Biochemist: Which surface does this minibinder cover on its target, the group 1 truncated hemoglobin from Shimazuella?

The target sequence is: MEDESIYDSFGGEKTIAAIVHEFHHLLVTDEKLAHYFQDVNLNHLRIGQMTLLIIYLFGGPNRYHGKNMREIHKGLYISSEAYERAVTHFKKAMKKYNTPIRLMAKVEALLRGVKPHIVMK

The 83-residue starting binder is: MKKLTWDEVIKKAKKLVKKYPNSKLFEAVLQFIIALKKNKDKEMYEFLKDVAEFYIEENGDPEINKDLKELLKQVEKVFKKEQ

Predicted structure:
Amino acid sequence: MEDESIYDSFGGEKTIAAIVHEFHHLLVTDEKLAHYFQDVNLNHLRIGQMTLLIIYLFGGPNRYHGKNMREIHKGLYISSEAYERAVTHFKKAMKKYNTPIRLMAKVEALLRGVKPHIVMK
Amino acid sequence: MKKLTWDEVIKKAKKLVKKYPNSKLFEAVLQFIIALKKNKDKEMYEFLKDVAEFYIEENGDPEINKDLKELLKQVEKVFKKEQ
Repeated sequence: MEDESIYDSFGGEKTIAAIVHEFHHLLVTDEKLAHYFQDVNLNHLRIGQMTLLIIYLFGGPNRYHGKNMREIHKGLYISSEAYERAVTHFKKAMKKYNTPIRLMAKVEALLRGVKPHIVMK
Repeated sequence: MKKLTWDEVIKKAKKLVKKYPNSKLFEAVLQFIIALKKNKDKEMYEFLKDVAEFYIEENGDPEINKDLKELLKQVEKVFKKEQ
């Protein structure tokens, strides 16, 4: 219990996948962020790849074979403000699926740890 | 002679979380170490190193950077024993 991964704390991939699906919805409908997601034909692929990457980062099985976090965001020039909006959306998605406050805090800490790899790339 | 273990590395990371309660860095590193203990894969190890090295380059706090470097050396020791 004390050394339980975030993945195990969610009880596996099902809830994580639902959270990522909601997260993607919030991202693409945010008018300040929508320009990063203009090709709607890629939505299904993006949701799938995001889900695999997030499962892996949470300590779940490594089924992700795409570009690493830094390479995914390279050339997008994501501002600190845009990143904080994305974090807020992920928190909203976790709240929708009744994520316990302590687990949400662990996820938020992890997202803040990766911020330097994402912002202004 | 007592060998360094994942549990001892996690205990050190937890102490650093308490030492720096206004920083989220060591909580993030702790979560990555827990994930690395479970998955034991080189990609997660290299990702953890990248996150930590980038933070060291950006923040400039010599005490935090010293503690982070020491923690990473312990992670490296335990990870390489299992390769």

Structural biologist: It covers a mostly helical surface, with hydrophobic side chains bordered by charged residues and loops, mainly using its second and third helices. Every structure and outcome here comes from computational prediction, and none is measured.

Biochemist: What comes of D to N at position 41 of the binder?

Structural biologist: D41, in a loop, rests against target Y56 and hydrogen bonds to it. Predicted affinity falls sharply, and no reliable bound arrangement emerges. Asparagine is nearly the same size, so the carboxylate probably matters. The starting sequence remains the working design.

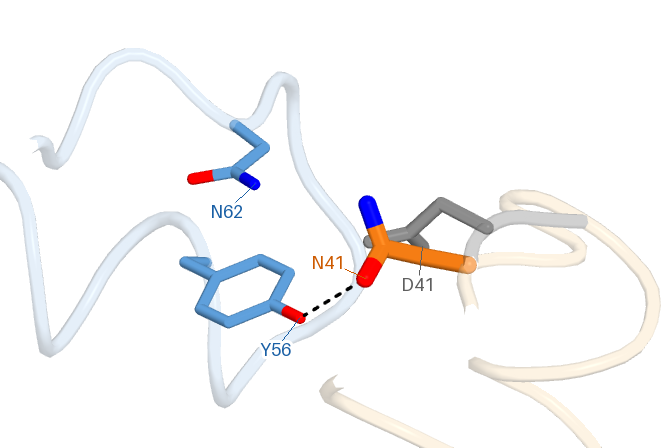
D to N at position 41 near target Y56 and N62, with the old side chain gray, the new one orange and target residues blue. Dashes in these pictures mark polar contacts in a single prediction; a bond that most other predictions lack is treated as absent in the text.

Biochemist: And I to T at position 34?

Structural biologist: I34, on helix 2, lies against target D3 and S5. This design is expected to be a much weaker binder. It cannot be placed with confidence, perhaps because threonine offers too little packing surface.

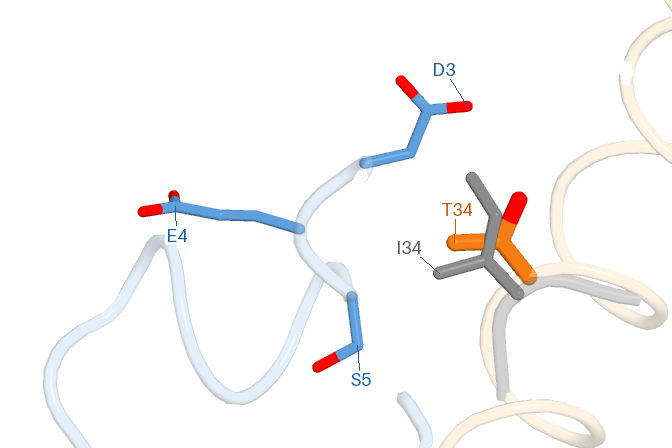
I to T at position 34, beside target D3, E4 and S5.

Biochemist: What about I to Y at position 34 with K to A at position 38?

Structural biologist: One turn beyond I34, K38 forms a salt bridge with target D8 and a hydrogen bond to the G59 backbone. Predicted affinity hardly moves, so neither replacement stays. Y34 covers target D3, E4 and S5, while A38 touches G59. The larger ring may offset the lost polar bonds.

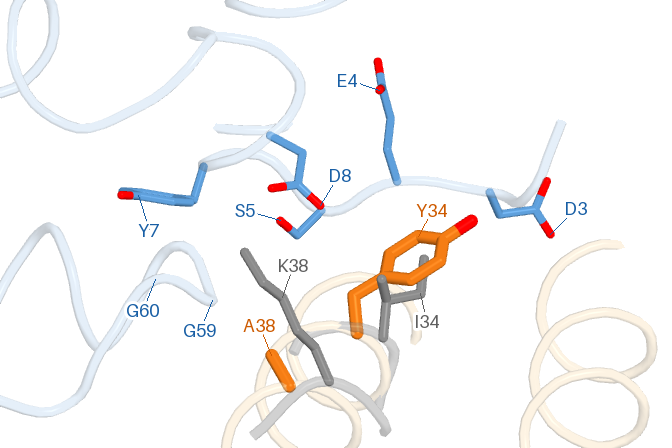
I to Y at position 34 and K to A at position 38, with target D3, S5, D8 and G59.

Biochemist: How does K to Y at position 24 fare?

Structural biologist: K24, on helix 2, meets target A109 and R112. Predicted affinity rises, and Y24 enters the working design. Tyrosine touches the same pair, so the benefit may come from removing a positive charge beside the arginine.

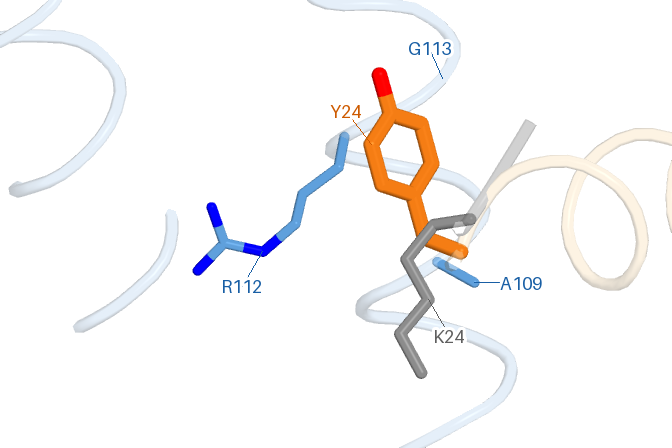
K to Y at position 24, near target A109 and R112.

Biochemist: And A to E at position 28?

Structural biologist: A28, on helix 2, just grazes target A109, L110 and G113. Predicted affinity falls steeply. No dependable complex emerges; a long, charged side chain probably cannot fit this close to the target helix.

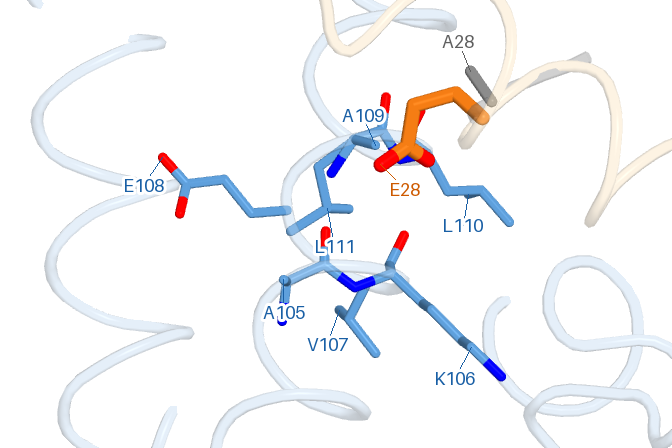
A to E at position 28, overlaid on the earlier design's pose, near target A109 and L110.

Biochemist: What does Y to N at position 55 do?

Structural biologist: Y55, on helix 3, has no consistent target partner. The design is expected to be a stronger binder and becomes the working design. N55 hydrogen bonds to the backbone of target G113 and touches P116, which binder E58 now reaches too. The smaller side chain may let the helix settle closer.

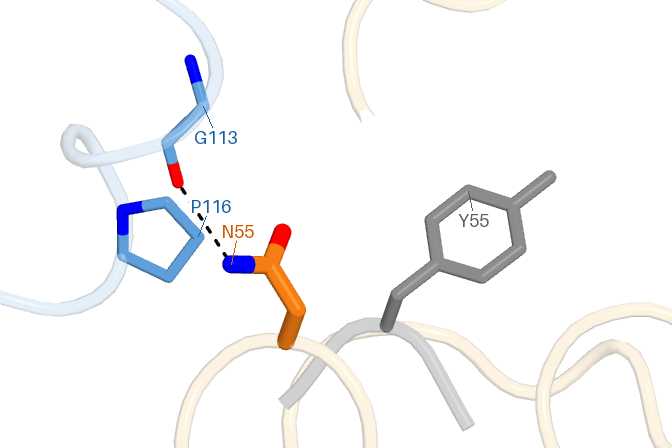
Y to N at position 55, with target G113 and P116.

Biochemist: Suppose Y to T at position 24 comes with E to K at position 27?

Structural biologist: Both original residues touch target A109, and Y24 also meets R112. Predicted affinity falls. The new residues keep those partners, though binder F47 loses target H117. Lysine may be unwelcome near target K106 and R112, but the two effects cannot be separated.

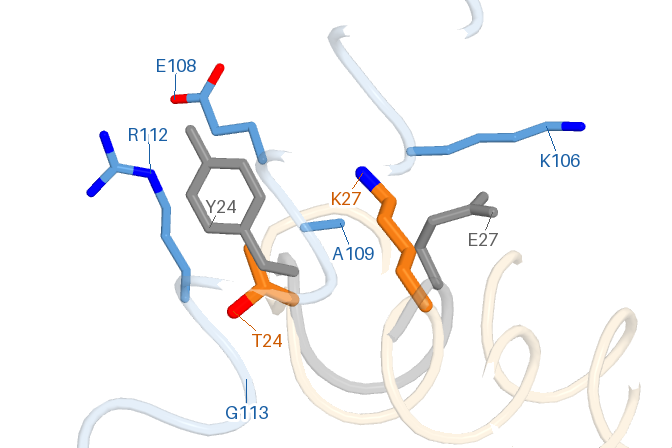
Y to T at position 24 and E to K at position 27, near target K106, A109 and R112.

Biochemist: What about M to K at position 44?

Structural biologist: M44, on helix 3, leans on target Y56 and makes a backbone hydrogen bond with it. A much weaker binder is expected. K44 keeps these contacts and adds a bond to the Y56 backbone, while binder K38 loses its bond to target G59. Partly burying a charge may be the cost.

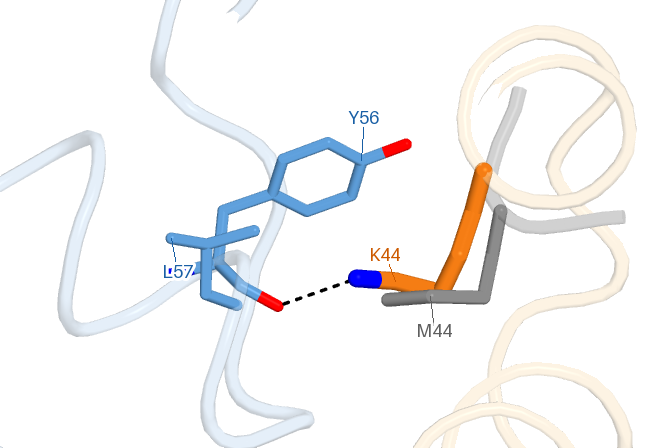
M to K at position 44, beside target Y56 and L57.

Biochemist: And M to H at position 44 with F to Q at position 54?

Structural biologist: M44 sits against target Y56, and F54, farther along helix 3, against target R70, P116 and H117. Predicted affinity falls a long way. H44 bonds as lysine does, and Q54 retains only P116. Position 44 may need a nonpolar side chain, though either replacement could contribute.

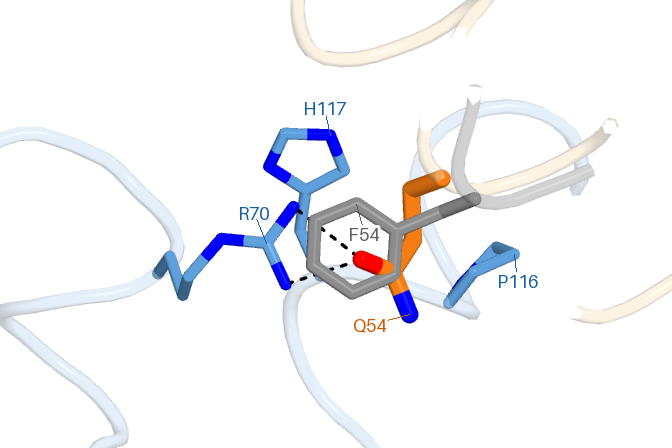
F to Q at position 54, with target R70, P116 and H117.

Biochemist: What follows from Q to E at position 31?

Structural biologist: Q31, on helix 2, contacts target I6 and K106. The result is expected to be a weaker binder. E31 has the same partners, so the contacts offer no clear explanation.

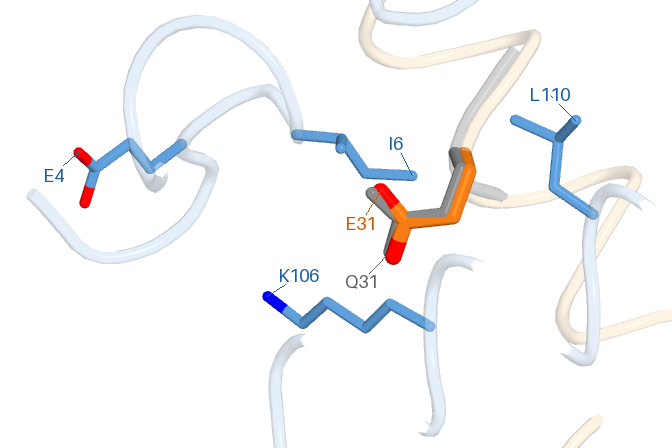
Q to E at position 31, near target I6 and K106.

Biochemist: And E to Y at position 27?

Structural biologist: E27 touches target A109 from helix 2. Predicted affinity falls sharply. Y27 spreads across target K106, A109 and L110, but binder Q31, F47 and N55 lose their respective contacts with target K106, H117 and G113. The ring may push the binder out of position.

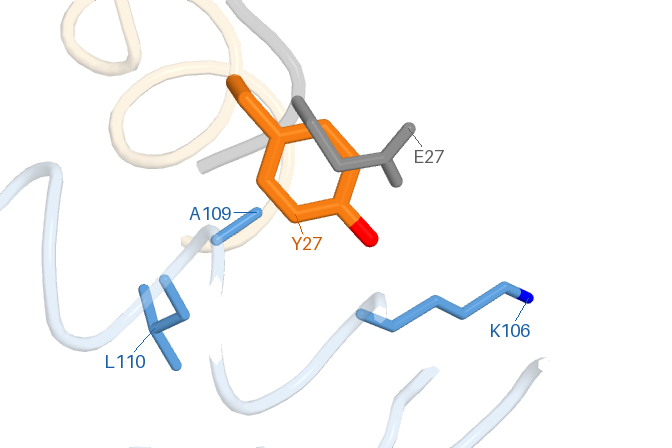
E to Y at position 27, with target K106, A109 and L110.

Biochemist: How about F to Y at position 32?

Structural biologist: F32, on helix 2, sits on target L110 and V114. Predicted affinity falls. Y32 keeps both contacts, but its hydroxyl probably suits this hydrophobic patch poorly.

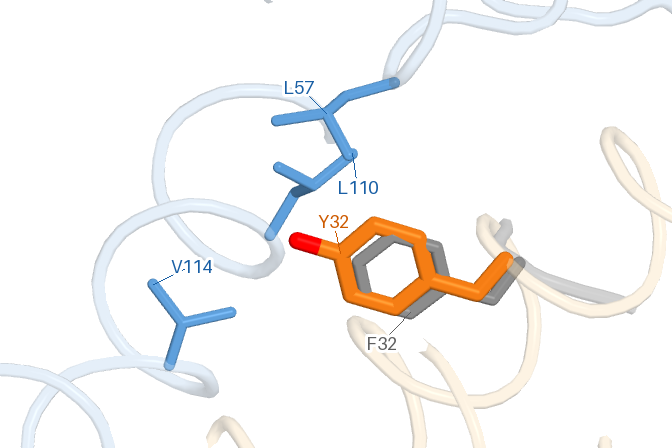
F to Y at position 32, beside target L110 and V114.

Biochemist: And Y to F at position 24?

Structural biologist: Y24 lies along target A109 and R112. Predicted affinity is about level, so tyrosine stays. F24 keeps both partners and adds target G113, suggesting that the hydroxyl is dispensable.

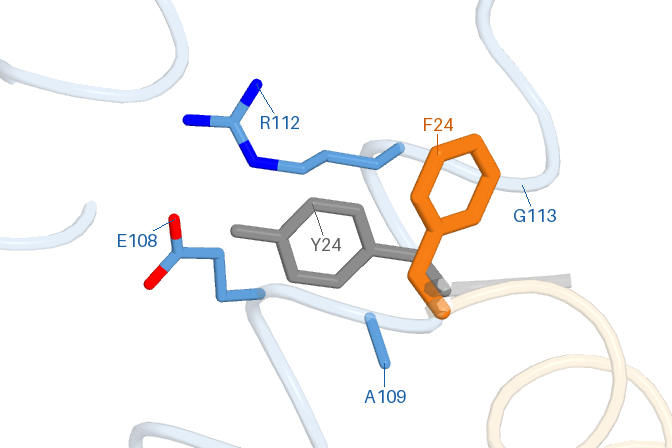
Y to F at position 24, near target A109, R112 and G113.

Biochemist: What if Y to F at position 24 accompanies F to Y at position 54?

Structural biologist: Y24 touches target A109 and R112, while F54 touches R70, P116 and H117. There is little change in predicted affinity, and neither is kept. Y54 adds a hydrogen bond to target R70, which may merely replace bonds to water.

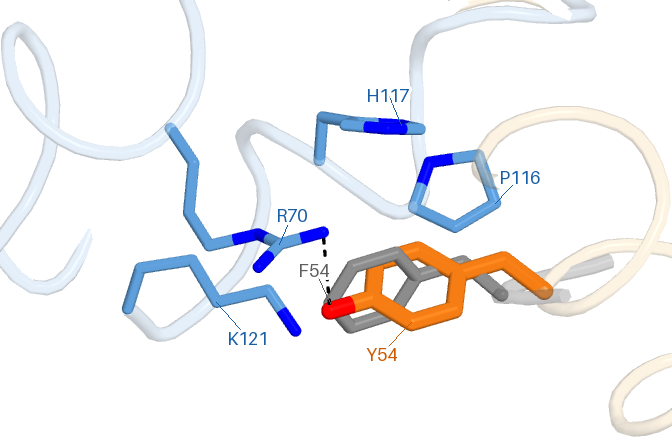
F to Y at position 54, with target R70, P116 and H117.

Biochemist: What happens with F to H at position 47?

Structural biologist: F47, on helix 3, nestles against target L57, V114 and H117. This is expected to be a weaker binder. H47 touches target Y56 instead, and binder N55 and E58 lose their respective contacts with target G113 and P116. A smaller, polar ring probably fills this largely hydrophobic site less well.

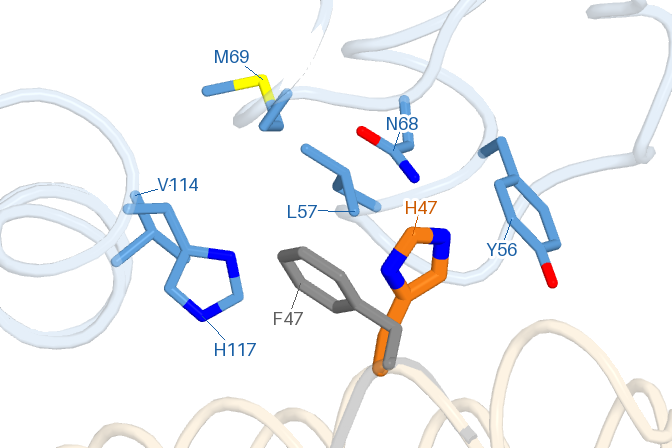
F to H at position 47, among target Y56, L57, V114 and H117.

Biochemist: And E to N at position 43?

Structural biologist: E43, on helix 3, only brushes target Y56 and N62. Predicted affinity falls. N43 still skims Y56, while binder N39 loses its bond to the target G60 backbone and binder E58 leaves P116. The effect may be indirect.

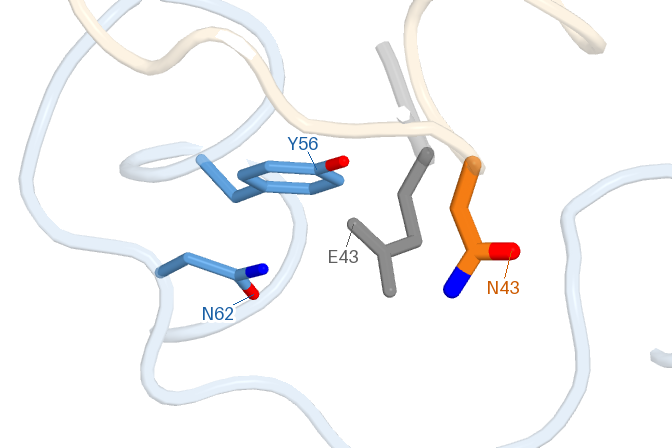
E to N at position 43, near target Y56 and N62.

Biochemist: How about F to M at position 32 with N to I at position 55?

Structural biologist: F32 contacts target L110 and V114; N55 bonds to target G113 and touches P116. Predicted affinity holds roughly steady, leaving the working design unchanged. M32 keeps only L110, and I55 scarcely reaches G113. A new hydrogen bond from binder D41 to target N62 might compensate.

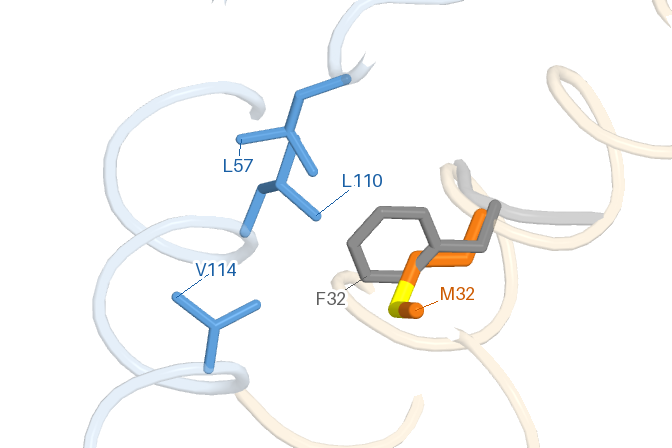
F to M at position 32, with target L57, L110 and V114.

Biochemist: And D to E at position 50 with F to S at position 54?

Structural biologist: D50, on helix 3, forms a salt bridge with target R70 and a hydrogen bond with H117; F54 touches both, plus P116. Predicted affinity rises, and both replacements join the working design. E50 simply rests on H117, while S54 touches P116 and hydrogen bonds to H117. Binder F47 also gains target M69. Serine may allow a closer fit, but neither replacement can take the credit alone.

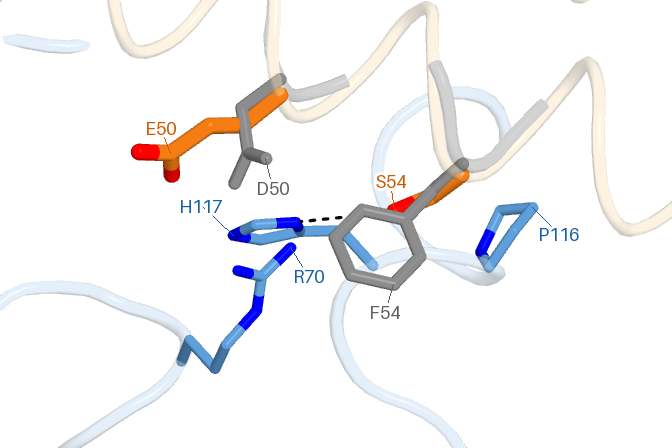
D to E at position 50 and F to S at position 54, with target R70, P116 and H117.

Biochemist: What does Y to D at position 24 do?

Structural biologist: Y24 now contacts target E108, A109 and R112. Predicted affinity is essentially unchanged, so tyrosine remains. D24 still touches A109 and R112, which suggests that avoiding positive charge here matters more than having a ring.

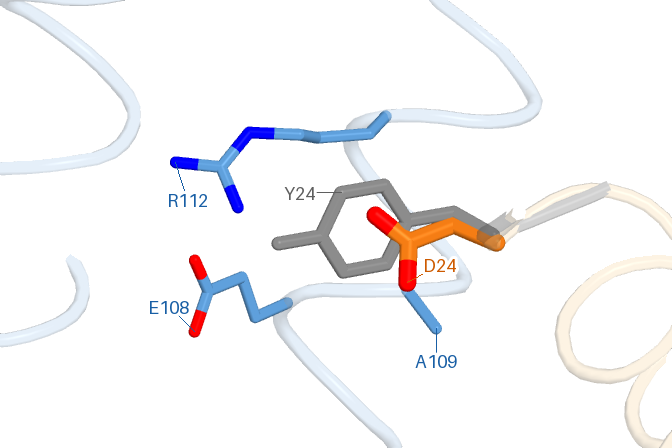
Y to D at position 24, near target E108, A109 and R112.

Biochemist: Which design comes out best overall?

Structural biologist: The one with K to Y at position 24, D to E at position 50, F to S at position 54 and Y to N at position 55. It is expected to be a much stronger binder than the start, and its interface is predicted with confidence.

Its sequence is: MKKLTWDEVIKKAKKLVKKYPNSYLFEAVLQFIIALKKNKDKEMYEFLKEVAESNIEENGDPEINKDLKELLKQVEKVFKKEQ

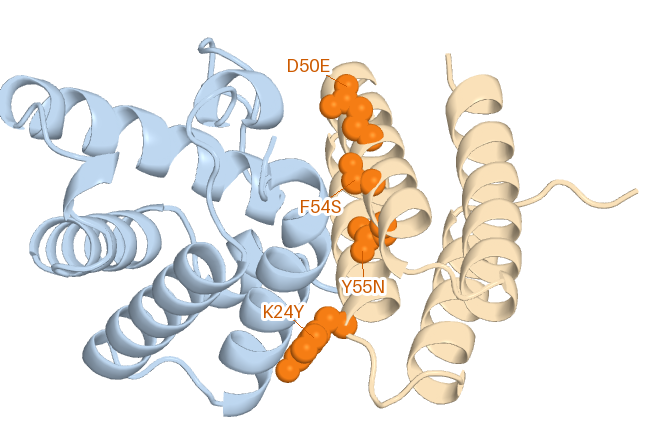
The final complex, with the target pale blue, the binder pale orange and side chains that differ from the start as orange spheres.

Biochemist: So what does this target want from a binder?

Structural biologist: The predictions favor nonpolar side chains at binder positions 32, 44 and 47, against target Y56, L57, L110 and V114. Around them, they favor aspartate at 41 bonding to target Y56, a bulky residue at 34, and retaining binder A28, Q31 and E43. Near target G113, P116 and H117, they favor binder N55, though its hydrogen bond may be dispensable, and E50 paired with S54. Position 24 accepts tyrosine, phenylalanine or aspartate.

They argue against lysine at 24, tyrosine at 27, glutamate at 28 or 31, and added polarity in the hydrophobic center, even where it brings an extra hydrogen bond.